The target is an ArsR/SmtB family transcription factor from the Rhizobium/Agrobacterium group.

Target sequence: MRDFTFHPKNASALLNLLAHPARLRVLELVSETEWDVNSLATAVGLKQSALSQHLKKLRDAELVETRRDRQTVLYFCRQEAVGKILKTLRALAHLQGEKRFRRD

Starting antibody Fv, numbered sequentially along each chain: VH: QITLKESGPTLVKPTQTLTLTCTFSGFSVDDYGISGSWIRQPPGKALEWLASISWYDGERNNPSLKSRLTVTKDTSKNQVVLTMTNMDPVDTATYYCARQDFRNYSGPTLDIWGQGTLVTVSS VL: DIQMTQSPSSLSTSVGDRVTITCRASQDIYSFLAWYQQKPGKAPKLLIYAADNLQSGVASRFSGSGSGTDFTFTISSLQPEDVATYFCQQSKNGLWTFGQGTKLEIK

Backbone model:
């Protein structure tokens, strides 16, 4: 049986991992498909060395996983919690956009 | 059983906006790892991917058509909706919806397709 | 965009023959390739995913191989019901493209 109790320390640690635009963008991309580091660096607009540091943080926290296809390492995320957070963040951004267009 | 069904107009005039609906049966459009996609096929021609929407509501669009396409989900009706603006006779095609299940390993597959709906763009 | 070039564009052969169709990607797509069968007036049917994995319910005479840029689809012994158009599809980085298709006919 899984423990569904909310743990603020664990939740805070997760939010700290997500508190970077590059890591949020990485998680969006690797939640939809698998990426090699070069293509991912281009997609997020970082040099490969900077991206590798972000990927290390995410991998060490087990938010992203890897597999090998021949000599290439592919990154992906299959964490349902990440998908739910991304969906919530998208919903919140939509609400903020609607408030801007509703000038009273 | 798991099915997808396209619905919408079969005849559209040039410059009009096309709205097509894909209804999912036997599973939820909002299930983790499930993406909905729209693909078209002009008569006698190759398949062309149009747009997809992911389980976290992220949208991806074919770059050559990006300004004309919007794809959305209506979770309450279990539907994926395509909107395509400024229709032209060259857009005459059979429009398919299909699903991708990212939970399967080794890349995405379009494992279940709707029957398709022919949309004719003509004066 | 990753372009998929399929060969041949059409093929006519006899029942029982081995059929080989190729797809070439304009860049490395690893194993992110699927093969579909489409009969006239019908939606595509997935046959092979991830280059060489047979989809459930698909006959064992169908197979795929390759990785990187060069991929091969094979029917080991052509059957009458295999008359169709066959397409490859690449799925790298979520920007999908299809090959132009190979129309397969029986002599």
């Amino acid at each position: 049986m899984r423990d569904f109790t909310f743990h603020p320390k664990n939740a805070s640690a997760l939010l700290n991992l997500l508190a970077h635009p590059a890591r949020l963008r990485v998680l969006e991309l690797v939640s939809e498909t698998e990426w090699d580091v070069n293509s991912l660096a281009t997609a997020v607009g970082l040099k490969q060395s900077a991206l590798s540091q972000h990927l290390k943080k995410l991998r060490d926290a087990e938010l992203v996983e890897t597999r090998r296809d021949r000599q290439t390492v592919l990154y992906f995320c299959r964490q349902e919690a990440v998908g739910k957070i991304l969906k919530t963040l998208r919903a919140l951004a939509h609400l903020q956009g609607e408030k801007r267009f509703r000038r009273d | 059983q798991i099915t997808l069904k396209e619905s919408g107009p079969t005849l559209v005039k040039p410059t009009q906006t096309l709205t097509l609906t894909c209804t999912f049966s036997g599973f939820s459009v909002d299930d983790y790892g499930i993406s909905g996609s729209w693909i078209r096929q002009p008569p006698g021609k190759a398949l062309e991917w149009l747009a997809s929407i992911s389980w976290y509501d992220g949208e991806r669009n074919n770059p050559s058509l990006k300004s004309r396409l919007t794809v959305t989900k209506d979770t309450s009706k279990n539907q994926v909706v395509l909107t395509m603006t400024n229709m032209d006779p060259v857009d005459t095609a059979t429009y398919y919806c299909a699903r991708q299940d990212f939970r399967n390993y080794s890349g995405p597959t379009l494992d279940i397709w709707g029957q398709g709906t022919l949309v004719t763009v003509s004066s | 965009d990753i372009q998929m070039t399929q060969s041949p564009s059409s093929l006519s052969t006899s029942v029982g023959d081995r059929v080989t169709i190729t797809c070439r990607a304009s860049q490395d797509i690893y194993s992110f390739l699927a093969w579909y069968q489409q009969k006239p007036g019908k939606a595509p049917k997935l046959l092979i995913y991830a280059a060489d994995n047979l989809q459930s319910g698909v006959a064992s005479r169908f197979s795929g191989s390759g990785s990187g840029t060069d991929f091969t689809f094979t029917i080991s012994s052509l059957q009458p019901e295999d008359v169709a158009t066959y397409f490859c599809q690449q799925s790298k980085n979520g920007l999908w493209t299809f090959g132009q298709g190979t129309k397969l006919e029986i002599k």

Every structure and every effect on binding described here is computed rather than measured.

What happens when heavy-chain Phe102, in CDR-H3, becomes Tyr? Computed binding holds steady, so Phe stays. Both rings lie against the target's Ser31, Glu32 and Thr33. Tyr adds a hydrogen bond to the backbone of target Val30 and a contact with Arg78, to no apparent benefit.

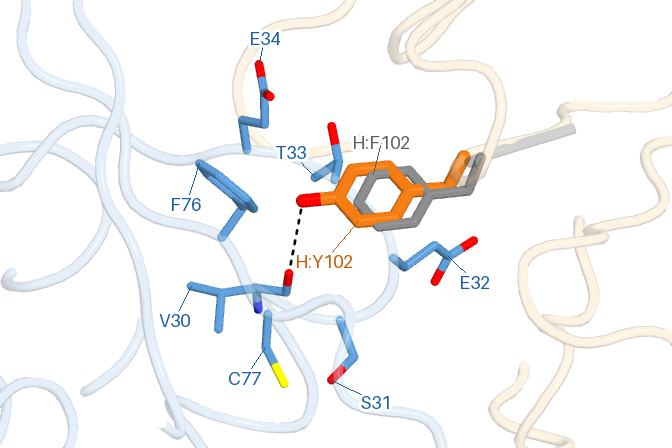
Heavy-chain Phe102 (gray) to Tyr (orange), with target residues in blue, including Val30, Ser31, Glu32 and Thr33. Throughout, dashed lines are the polar contacts of just the one model drawn; the text follows the consensus of the predictions, so the two can differ.

How does heavy-chain Ser54 to Arg, in CDR-H2, fare? Computed binding goes down sharply, and Ser is kept. Ser only grazes target Glu32, and the Arg variant cannot be placed reliably. Despite the nearby acid, there may be no room for such a long side chain.

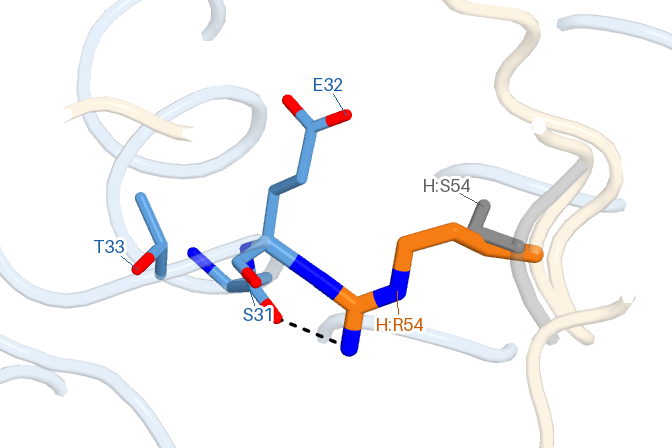
Heavy-chain Ser54 to Arg, with target Ser31, Glu32 and Thr33.

What about heavy-chain Tyr32 to Ser, in CDR-H1? Predicted binding is about the same, so Tyr remains. It hydrogen bonds to the backbone of target Arg78 and Gln79 and rests against both and Glu80. Ser merely brushes Glu80, which suggests those contacts contribute little.

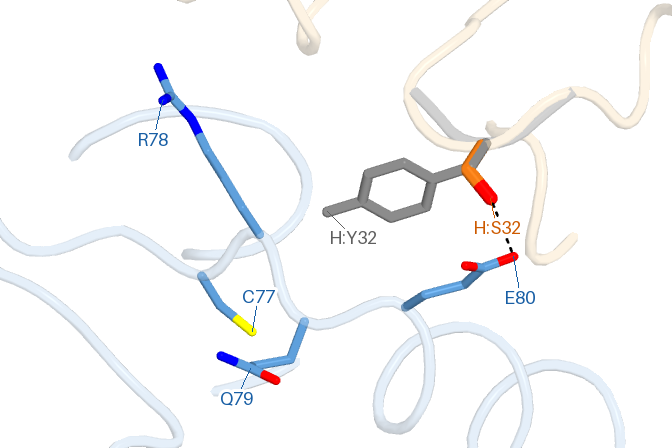
Heavy-chain Tyr32 to Ser, with target Arg78, Gln79 and Glu80.

Where does heavy-chain Asp57 to Gln, in CDR-H2, lead? The variant is expected to be a much weaker binder and is dropped. Asp lies against Lys87 on a target helix, while Gln yields no trustworthy model of the complex. A negative charge beside that lysine plausibly matters.

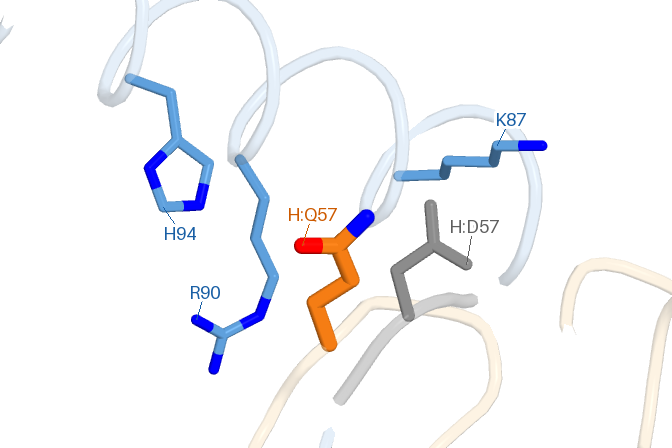
Heavy-chain Asp57 to Gln, with target Lys87, Arg90 and His94.

And heavy-chain Asp30 to Gln, in CDR-H1? Computed binding falls steeply, so Asp stays. It forms a salt bridge with target Lys87, which a neutral amide cannot do. That loss is the likely cause, though the variant's position on the target is too uncertain to inspect.

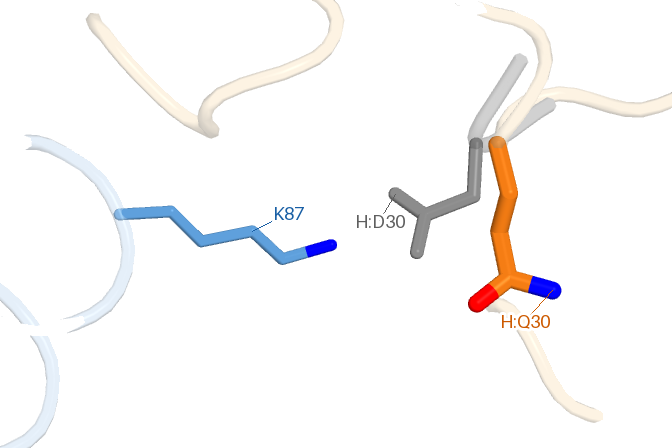
Heavy-chain Asp30 to Gln, with target Lys87.

What does heavy-chain Tyr105 to Lys do in CDR-H3? Computed binding goes up, and this becomes the working design. Tyr leaned on target Arg78, whereas Lys only skims Glu34, Arg67 and Arg78. Heavy-chain Tyr56 also loses a hydrogen bond to target Glu32, so the contacts do not explain the gain.

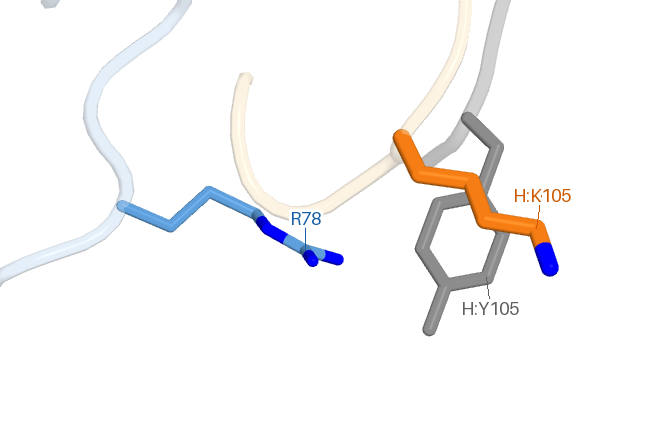
Heavy-chain Tyr105 to Lys, with target Arg78.

How does the working design respond to heavy-chain Asp57 to Lys? Computed binding goes down a long way, and the mutation is discarded. No dependable arrangement emerges, but Lys would bring a positive charge near target Lys87 and Arg90. Since neutral Gln also fared badly, losing the short acidic side chain is the simplest shared explanation.

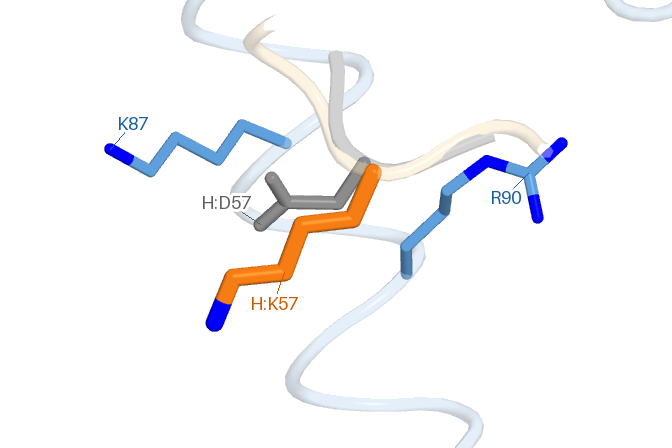
Heavy-chain Asp57 to Lys, with target Lys87 and Arg90.

What comes of light-chain Phe32 to Lys, in CDR-L1? This round leaves predicted binding level, and Phe is retained. The ring's packing against target Glu34 and Leu74 gives way to a salt bridge with Glu34. Lys also sits near the target's positive Arg67, so gains and costs may cancel.

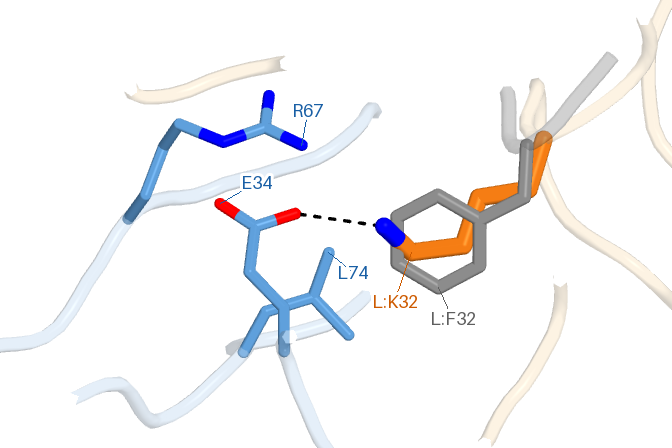
Light-chain Phe32 to Lys, with target Glu34, Arg67 and Leu74.

What if heavy-chain Gly58, in CDR-H2, becomes Tyr? The result is expected to be a much stronger binder and takes over as the working design. Gly hardly reached target Glu32 and Arg90. Tyr settles against Glu28, Leu29 and Arg90 and hydrogen bonds to Arg25, while heavy-chain Tyr56 gains contacts with target Glu32. The ring seems to cover helical surface that was previously left open.

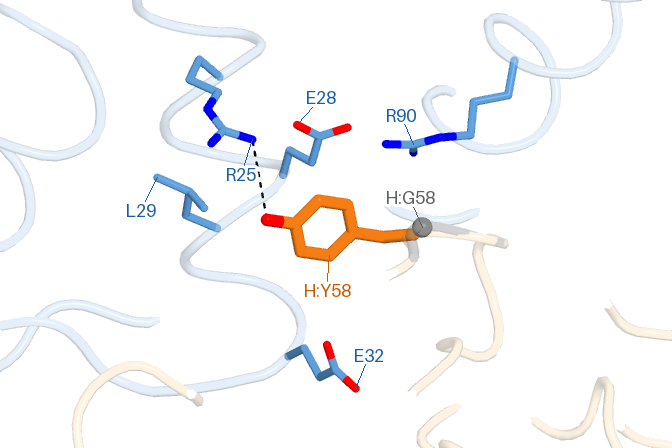
Heavy-chain Gly58 to Tyr, with target Arg25, Glu28, Leu29, Glu32 and Arg90.

How about heavy-chain Trp55 to Tyr, in the same loop? Computed binding goes down, so Trp stays. In the working design, Trp lies over target Glu80 and Gly83, and Tyr trades that for a hydrogen bond to the backbone of target Ser31. The broader ring probably better suits the flat spot that a glycine leaves on a helix.

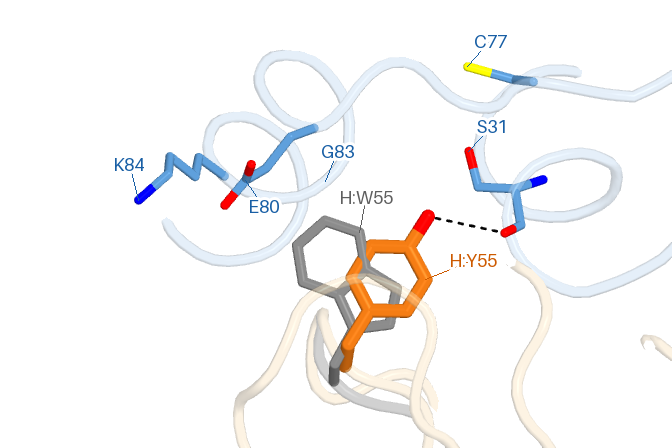
Heavy-chain Trp55 to Tyr, with target Ser31, Glu80, Gly83 and Lys84.

What is the effect of heavy-chain Phe102 to Asn? Computed binding rises, and Asn is carried forward. Phe touched target Ser31, Glu32 and Thr33, with a backbone hydrogen bond to Arg78, while Asn touches only Glu32. Nearby, heavy-chain Trp55 gains target Lys84 and heavy-chain Tyr58 gains Glu32. Heavy-chain Gln100 shifts its hydrogen bond from that glutamate's backbone to its side chain, although heavy-chain Ser35 and Tyr56 lose contacts with it. A smaller residue may let its neighbors settle more favorably, which bulky Tyr presumably would not.

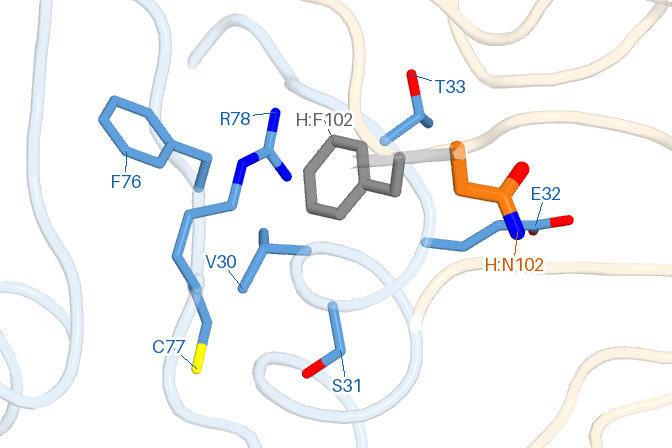
Heavy-chain Phe102 to Asn, with target Ser31, Glu32, Thr33 and Arg78.

What follows from heavy-chain Ser106 to Arg, also in CDR-H3? There is no real change in computed binding, and Ser remains. Ser hydrogen bonds to target Arg67 and, through its backbone, to Glu34. Arg instead lies against Arg67, like charge beside like, and heavy-chain Lys105 loses the contact it now has there. The contacts do not explain why this is tolerated.

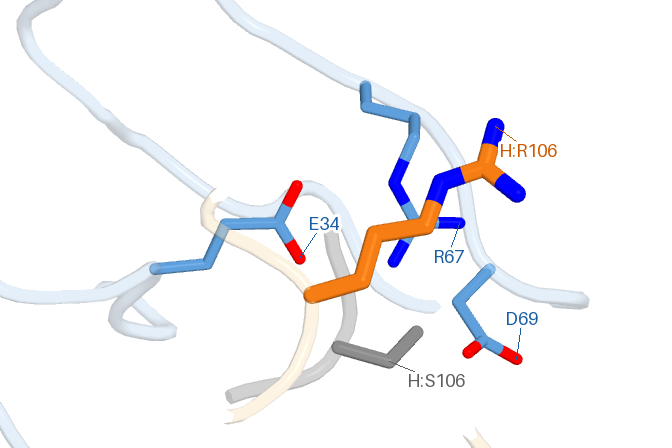
Heavy-chain Ser106 to Arg, with target Glu34, Arg67 and Asp69.

How does heavy-chain Tyr56 to Phe, in CDR-H2, compare? It is expected to bind about equally well, so Tyr is kept. Phe gives up hydrogen bonds to the backbone of target Glu28 and Glu32 but still nestles among Glu28, Ser31, Gly83 and Leu86. The ring appears to matter more than its hydroxyl.

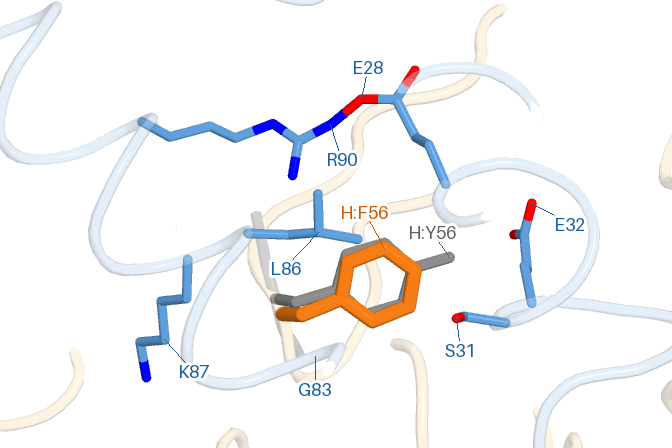
Heavy-chain Tyr56 to Phe, with target Glu28, Ser31, Glu32, Gly83 and Leu86.

What happens with heavy-chain Tyr32 to Pro? Computed binding stays flat, and the working design is unchanged. Pro keeps the contact with target Glu80 but loses the hydrogen bond to Arg78's backbone. Among other shifts, heavy-chain Asp57 forms a salt bridge with target Lys87, which may offset the losses.

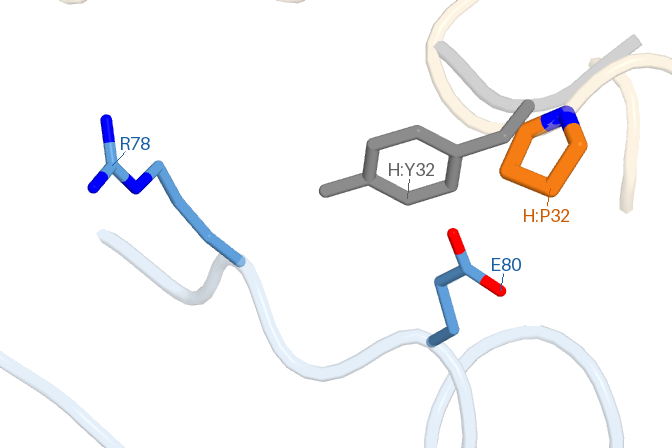
Heavy-chain Tyr32 to Pro, with target Arg78 and Glu80.

And light-chain Tyr30 to Arg, in CDR-L1? A weaker binder is expected, so the mutation is set aside. Tyr hydrogen bonds to target Asp36 and covers it, Thr72 and Leu74. Arg makes a salt bridge with Asp36 and keeps Thr72 but leaves Leu74, and light-chain Ser31 loses a hydrogen bond to target Asp69. A flexible, charged side chain may be a poor match for this partly nonpolar strand surface.

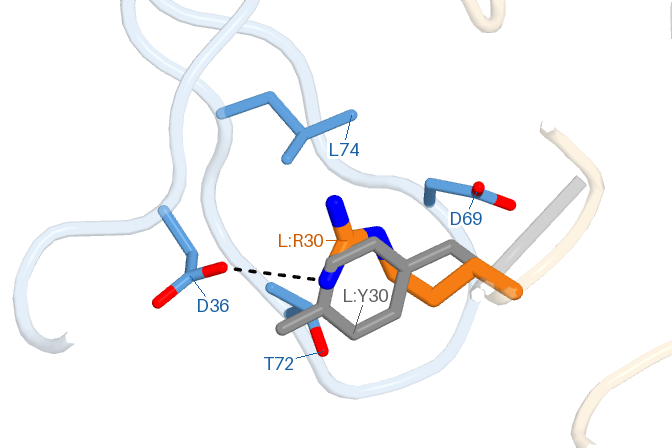
Light-chain Tyr30 to Arg, with target Asp36, Asp69, Thr72 and Leu74.

What does light-chain Tyr30 to Val do? Predicted binding is essentially unchanged, and Tyr stays. Val sits against target Asp69 and Thr72, while light-chain Lys92 picks up a salt bridge with target Asp36. Val also gives up Leu74, so that loss alone is unlikely to explain the previous round.

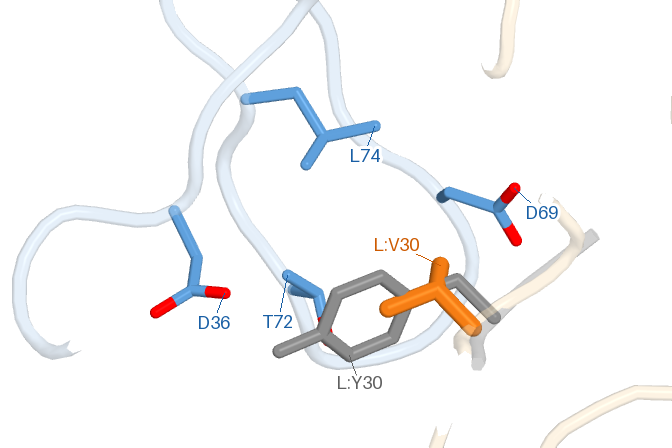
Light-chain Tyr30 to Val, with target Asp36, Asp69, Thr72 and Leu74.

Where does heavy-chain Tyr58 to Phe land? Computed binding is on a par with the working design, which keeps Tyr. Phe loses the hydrogen bond to target Arg25 but preserves the packing against Glu28, Leu29, Glu32 and Arg90. This points to the ring as the source of the gain over Gly.

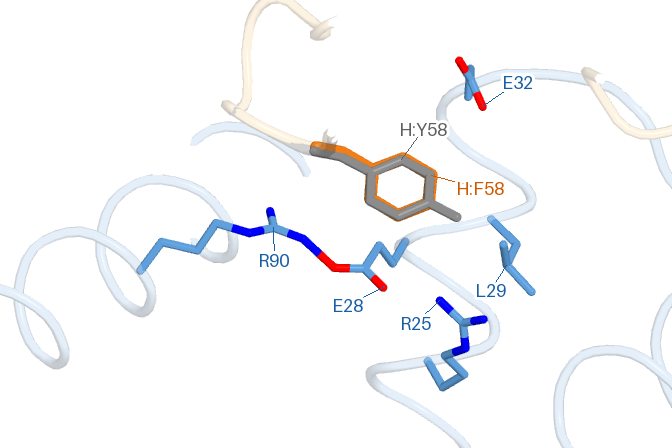
Heavy-chain Tyr58 to Phe, with target Arg25, Glu28, Leu29, Glu32 and Arg90.

What about heavy-chain Tyr32 to Lys? Computed binding hardly moves, so the mutation is not adopted. Lys exchanges the hydrogen bond to target Arg78's backbone for a salt bridge with Glu80, but comes close to the target's Lys84. Together with Ser and Pro, it suggests a permissive position.

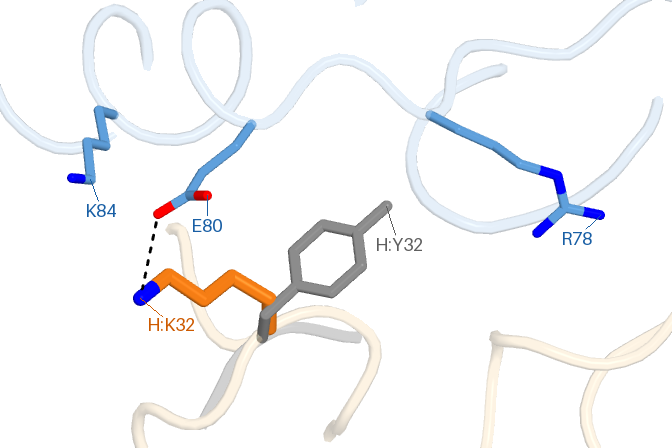
Heavy-chain Tyr32 to Lys, with target Arg78, Glu80 and Lys84.

The best design of the series carries heavy-chain Gly58 to Tyr, Phe102 to Asn and Tyr105 to Lys, and is expected to be a much stronger binder than the start.

Its sequence: VH: QITLKESGPTLVKPTQTLTLTCTFSGFSVDDYGISGSWIRQPPGKALEWLASISWYDYERNNPSLKSRLTVTKDTSKNQVVLTMTNMDPVDTATYYCARQDNRNKSGPTLDIWGQGTLVTVSS VL: DIQMTQSPSSLSTSVGDRVTITCRASQDIYSFLAWYQQKPGKAPKLLIYAADNLQSGVASRFSGSGSGTDFTFTISSLQPEDVATYFCQQSKNGLWTFGQGTKLEIK

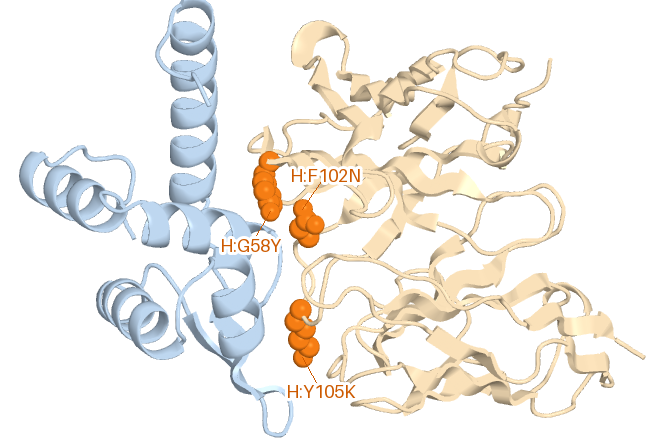
The final complex, with the target in pale blue, the binder in pale orange and the side chains that differ from the start as orange spheres.

So what does this target want from a binder? The predictions favor aromatic CDR-H2 side chains against its helices: Trp at heavy-chain 55 over Glu80 and Gly83, and Tyr or Phe at heavy-chain 56 and 58 around Glu28. They also favor Asp at heavy-chain 30 and 57, facing target Lys87. In CDR-H3, Asn is preferred to an aromatic ring at 102 and Lys to Tyr at 105, for less certain reasons. On the target's strands, light-chain 30 does equally well with Tyr or Val.

The predictions argue against replacing either Asp near target Lys87, shrinking heavy-chain Trp55 to Tyr, or putting Arg at heavy-chain 54 or light-chain 30. Heavy-chain 32 accepts every replacement tried. A new salt bridge is not enough by itself, since none of the mutated side chains that form one raises computed binding.